Interviewer: What is the target, and where does the binder sit?

Designer: It is a bacterial RidA family protein. The binder, a nanobody, covers a helical stretch and the loops beside it. All the structures and binding effects here are computed predictions, and none is a laboratory measurement.

Interviewer: The target sequence is: MTNLKAPTPVGPYSMFRYLSNKTNWTMAGSIPIDPLSGKLNNDTVEDEVNQVFDNIEAVLAENDKTLKDIGKFTVFLMDLSYTPLVNAEIEKRIKGAYPARSTIQVAGLPMGSRVEIECLG

The starting nanobody is: EVQLVESGGGLVQAGGSLRLFCAASGFTVSDHYMAWLRQAPGKRREWVALIVRNGKTLYAKSVKDRFTISRDNAKNTVSLQMNSLKPEDTAIYFCAKVTIFHPGKHGSWGQGTQVTVSS

The predicted pose of the binder on its target:
Amino acid sequence: MTNLKAPTPVGPYSMFRYLSNKTNWTMAGSIPIDPLSGKLNNDTVEDEVNQVFDNIEAVLAENDKTLKDIGKFTVFLMDLSYTPLVNAEIEKRIKGAYPARSTIQVAGLPMGSRVEIECLG
Amino acid sequence: EVQLVESGGGLVQAGGSLRLFCAASGFTVSDHYMAWLRQAPGKRREWVALIVRNGKTLYAKSVKDRFTISRDNAKNTVSLQMNSLKPEDTAIYFCAKVTIFHPGKHGSWGQGTQVTVSS
């Protein structure tokens, strides 16, 4: 431990915040942290996607929301070839009326994650 | 100092019911997300049910509508009612205090209680 300003997974951010109108809201990007171990659930990309959605649902539930309250997903992937896995999980969990979406390939994600998803609504 | 003790497991026939209990000490259950997890032989540990601080509940798809997580704040306990049990529900079940969204921190869980569902 040597640098007070080094980036850490525990940074100065909230998992969920209402915007100034107190009606619309946003979430921090979710990565596939297993909430029991504190480590990534990353044996497969499918495991990462499943864990990210489980984590999103938990944060939404704490704030009296469900996946149906999401207006937009922003999907960050280390490889766009993972997109069908995200599509499949969204179709499984959300029946119709899908959120708006951006899907972007990135050069890196926290802790070596292959998937990160942020939500707003 | 944090302790979680699961109980109520046993052998039950398919279609039957069991109720699991979790006694917590060293912390207040309503201040945390609390979960039931299970681990079947040869499989990874999976979450089963979650109760968040405001009392809302979430369930794994495989157990939704059959299992119910609940919390008794006065007794500082968490319970899992398991109905319509199937052989694939056979596992060791763990009660967990969950530390969500904090990389590098881990939750706490008990020793577990065995549930065996015979066909």

With residues numbered sequentially along each chain, how do the two meet?

Designer: CDR1 and CDR2 lie against the target helix around A58, A61 and E62. CDR3 follows the target loop from P35 to G38, with framework residues alongside.

Interviewer: What does T99W do in CDR3?

Designer: This candidate is predicted to bind much more tightly and becomes the working design. Threonine and tryptophan make the same backbone hydrogen bond with target P35, so that contact does not explain the gain. Nearby, binder V98 picks up target L36 and binder I100 picks up target A58.

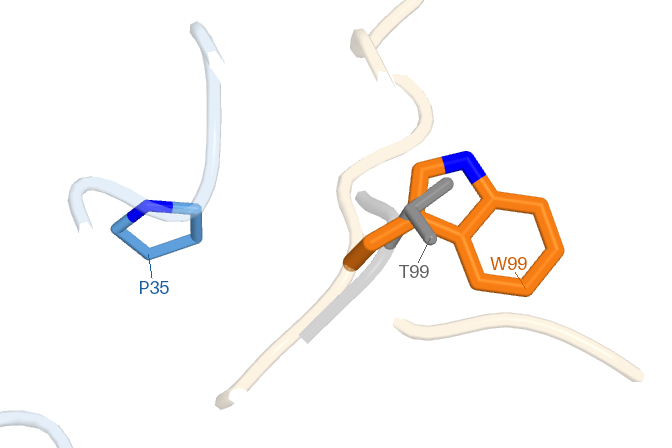
T99W beside target P35, with the old side chain gray, the new one orange and target residues blue. These views use one predicted model apiece and draw its polar contacts as dashes; some don't hold up in repeat predictions, and the text doesn't count them.

Interviewer: And Y33F/W99L, in CDR1 and CDR3?

Designer: The pair is predicted to be helpful, and both changes carry forward. Without its hydroxyl, the ring at 33 loses a hydrogen bond to target E62 but still rests against target A58 and E62. Leucine keeps the backbone bond to target P35. Neither change can be credited alone.

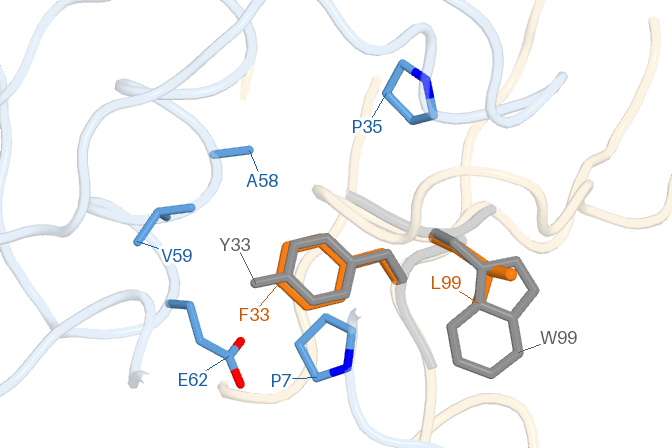
Y33F/W99L with target P7, P35, A58, V59 and E62.

Interviewer: What about K105G in CDR3?

Designer: It is predicted to be very harmful. The lysine only grazes target S37 and G38, yet the glycine candidate has no reliable placement on the target. Added loop flexibility may be responsible, especially next to binder G104.

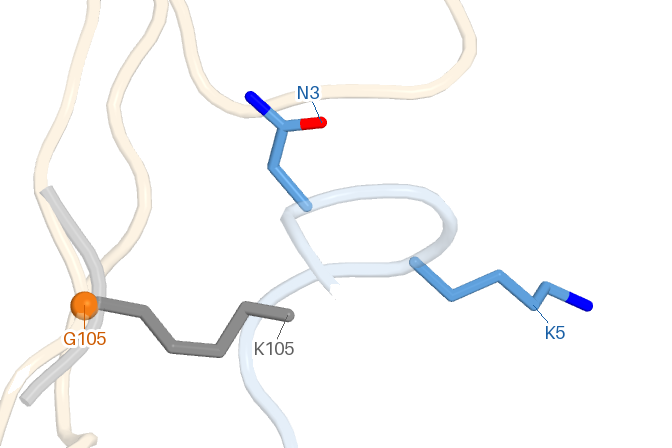
K105G with target N3 and K5.

Interviewer: How does F101W fare in the same loop?

Designer: It is predicted to bind more weakly. Phenylalanine lies against target M15, and tryptophan also reaches target V59. The larger ring may fit awkwardly, though the contacts alone do not explain the loss.

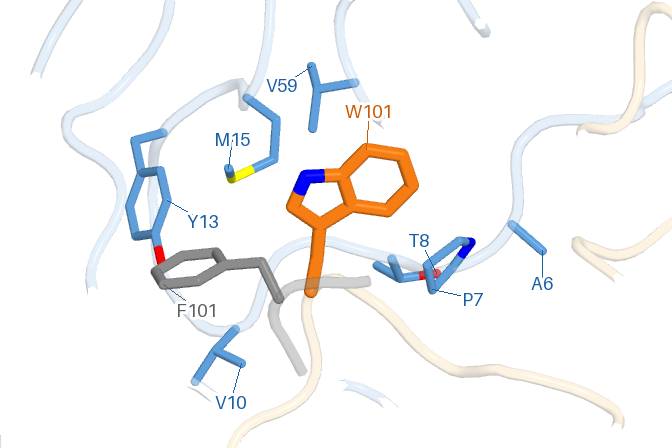
F101W with nearby target residues, including V10, Y13, M15 and V59.

Interviewer: And D31Q in CDR1?

Designer: That change is predicted to be harmless but brings no gain, so D31 stays. Aspartate brushes target T2 and glutamine brushes target L4, which suggests a peripheral position.

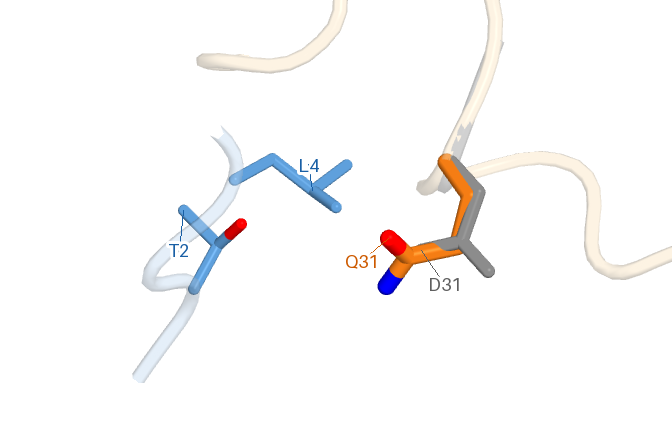
D31Q with target T2 and L4.

Interviewer: What happens with V52A/L99R, in CDR2 and CDR3?

Designer: Much weaker binding is predicted, with no dependable bound arrangement. Binder V52 sits against target A61 and E62, which alanine may be too short to cover. Arginine adds a long, charged side chain where the binder's backbone bonds to target P35. Either change could be responsible, or both.

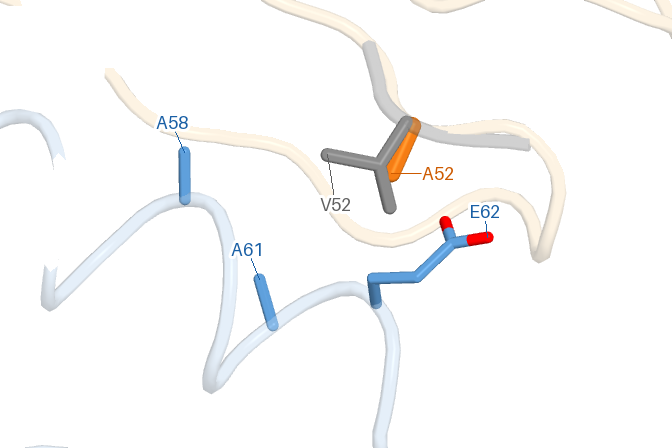
V52A laid onto the working design's pose, with target A58, A61 and E62.

Interviewer: And D31T/L58K, in CDR1 and CDR2?

Designer: Together they are predicted to be very harmful, leaving the binder's position uncertain. Binder D31 hardly meets the target, whereas binder L58 lies across target E57, A58 and A61. Putting a charge against those alanines is the likelier problem, but this candidate does not isolate it.

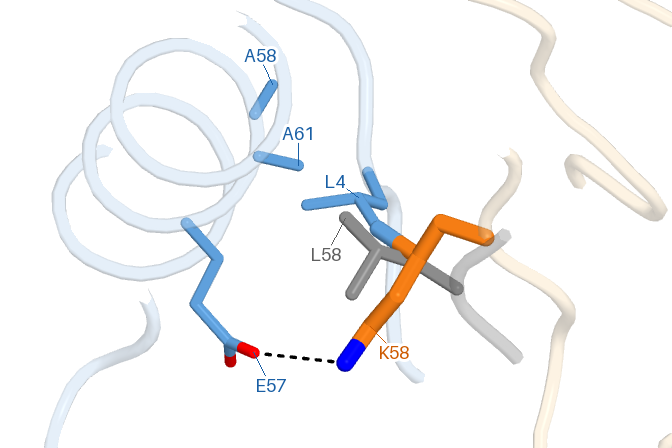
L58K with target L4, E57, A58 and A61.

Interviewer: What does K56Y do in CDR2?

Designer: This candidate is predicted to bind far more weakly, and no convincing complex emerges. The lysine touches target A61 and forms a salt bridge with target D64. Tyrosine cannot supply that positive charge, which plausibly accounts for the loss.

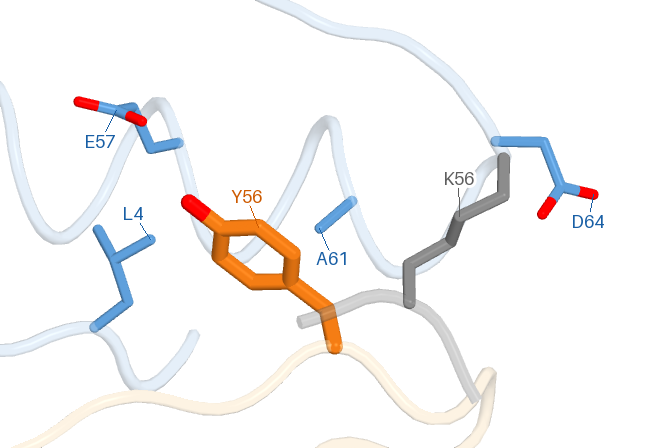
K56Y with target L4, E57, A61 and D64.

Interviewer: How about F101M in CDR3?

Designer: It is predicted to bind more tightly, so M101 joins F33 and L99 in the working design. Where phenylalanine rests on target M15, methionine also reaches target S30, I31, I33 and N55. Its slender, flexible chain probably follows a recess that suits rigid rings less well.

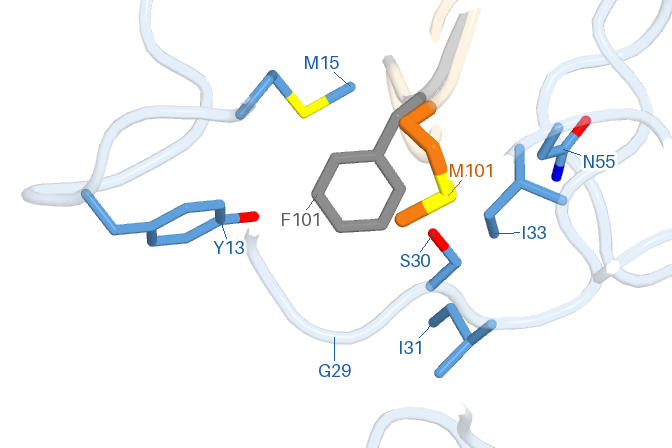
F101M with target Y13, M15, G29, S30, I31, I33 and N55.

Interviewer: And L99P/H106K, both in CDR3?

Designer: The combination is predicted to be very harmful. Proline, which has no backbone amide hydrogen to donate, loses leucine's bond to target P35. Lysine only skims the target loop where histidine rests on S37, and binder V98 loses its hold on target P35 and L36. The missing backbone bond is a plausible cause, although the two changes cannot be separated.

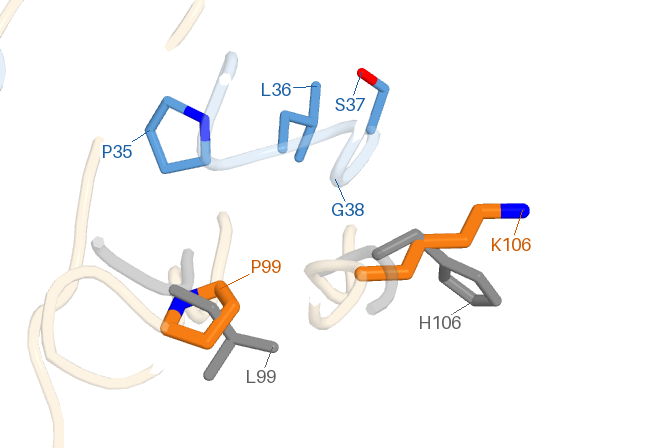
L99P/H106K with target P35, L36, S37 and G38.

Interviewer: What about P103Y in that loop?

Designer: Binding is predicted to be much weaker. Proline nestles against target V10, I33 and M111, and tyrosine loses V10. A salt bridge between binder D31 and target K5 also disappears. Proline's compact ring may both fit this hydrophobic patch and shape the loop.

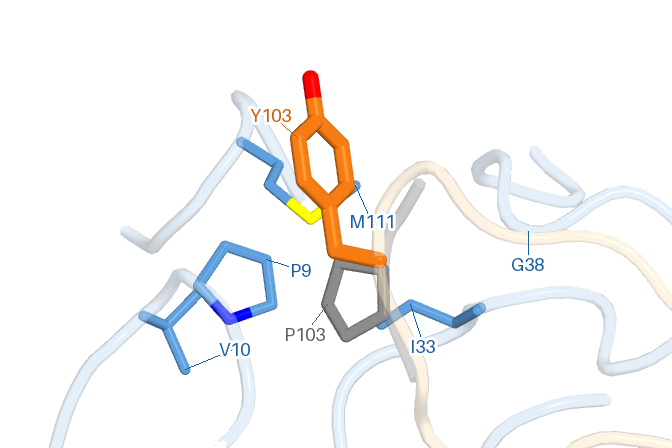
P103Y with target P9, V10, I33, G38 and M111.

Interviewer: How does M101V compare?

Designer: It is predicted to be strongly harmful. Valine retains target M15 but loses target S30, I31, I33 and N55. Hydrophobicity alone seems insufficient here, since a short, branched side chain lacks methionine's reach.

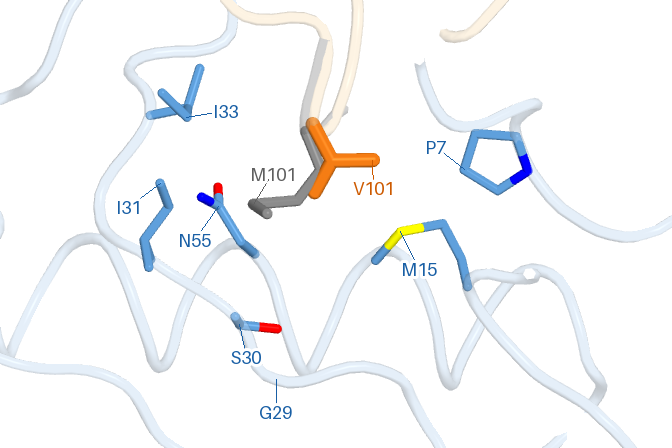
M101V with target P7, M15, G29, S30, I31, I33 and N55.

Interviewer: And F33H in CDR1?

Designer: The candidate is predicted to bind much more weakly and cannot be placed with confidence. Phenylalanine covers target A58 and E62. Histidine is smaller and more polar, so it probably covers that helix surface less well than either phenylalanine or tyrosine.

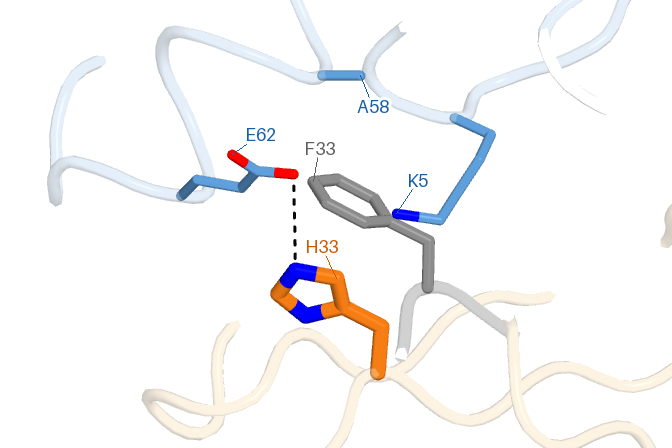
F33H with target K5, A58 and E62.

Interviewer: What does K105R do in CDR3?

Designer: It is predicted to be harmless, with no clear advantage, so the working design keeps lysine. Lysine lightly touches target T8, S37 and G38, while arginine hydrogen-bonds to the backbone of T8. An added hydrogen bond need not improve predicted binding.

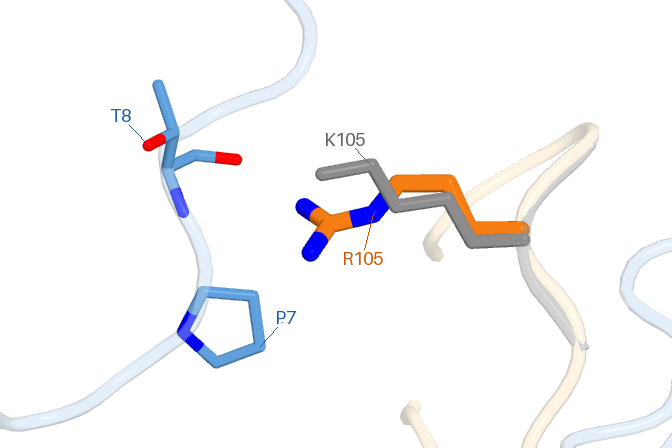
K105R with target P7 and T8.

Interviewer: And I100L, also in CDR3?

Designer: That change is predicted to be harmful. Isoleucine spans target P35 and A58, linking loop and helix. Leucine keeps A58 and gains target M15, N55 and V59, but gives up P35, while binder F33 loses target A58. Moving the side chain's branch appears to trade away more useful packing than it adds.

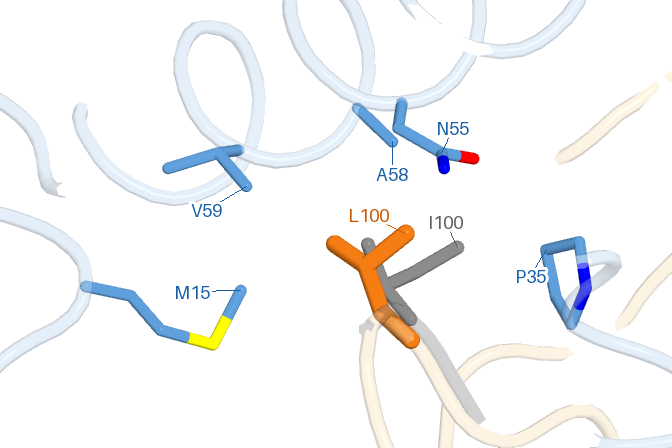
I100L with target M15, P35, N55, A58 and V59.

Interviewer: What about S30I in the binder's CDR1?

Designer: Predicted binding is essentially unchanged, and serine stays. Neither side chain makes lasting contact with the target, so the extra hydrophobic surface seems to have nothing to engage.

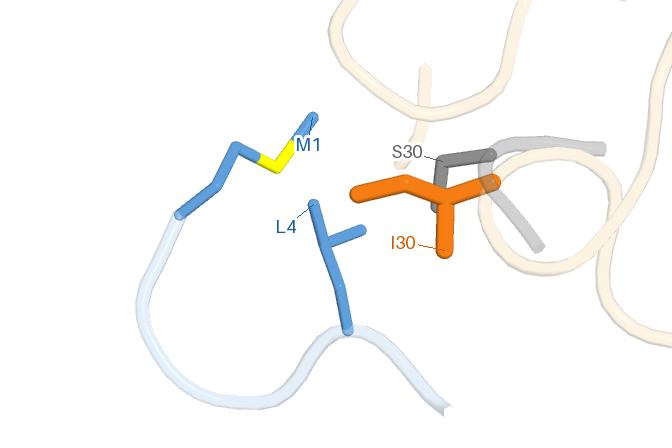
S30I with target M1 and L4.

Interviewer: Which candidate comes out best overall?

Designer: The one carrying Y33F/T99L/F101M relative to the start. It is predicted to bind much more tightly than the starting nanobody, and its interface is modelled with confidence.

Its sequence is: EVQLVESGGGLVQAGGSLRLFCAASGFTVSDHFMAWLRQAPGKRREWVALIVRNGKTLYAKSVKDRFTISRDNAKNTVSLQMNSLKPEDTAIYFCAKVLIMHPGKHGSWGQGTQVTVSS

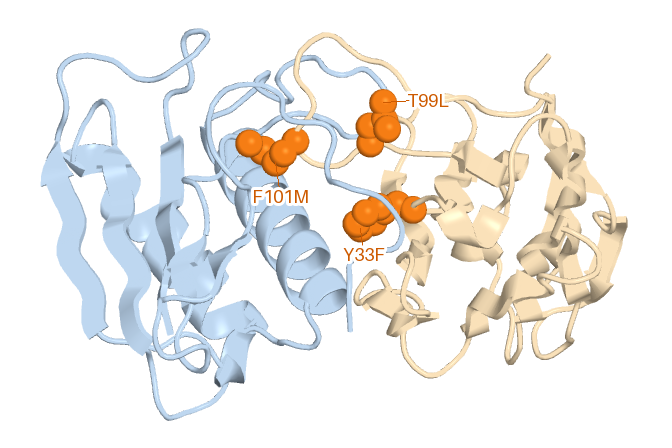
The whole final complex, with the target pale blue, the binder pale orange and side chains that differ from the start as orange spheres.

Interviewer: So what does this target want from a binder?

Designer: Against the target helix, the predictions favor nonpolar packing from binder F33, V52 and L58. Around it, they favor positive partners for the target's acids: binder K56 for D64, binder R53 for E62, and framework R44 for D43 and D47, though only K56 is varied here.

Along the target loops, they favor backbone hydrogen bonds from binder positions 99, 104 and 107 to target P35, G38 and L36, respectively. Side-chain shape also matters in CDR3, with isoleucine preferred at 100, long and flexible methionine at 101, and compact proline at 103.

They disfavor histidine at binder position 33, tyrosine at 56 or 103, leucine at 100, valine or tryptophan at 101, and glycine at 105. Alanine at 52, lysine at 58 or 106, and proline or arginine at 99 are also suspect, but appear only in paired changes. The single changes at binder positions 30 and 31 suggest little to gain at that edge.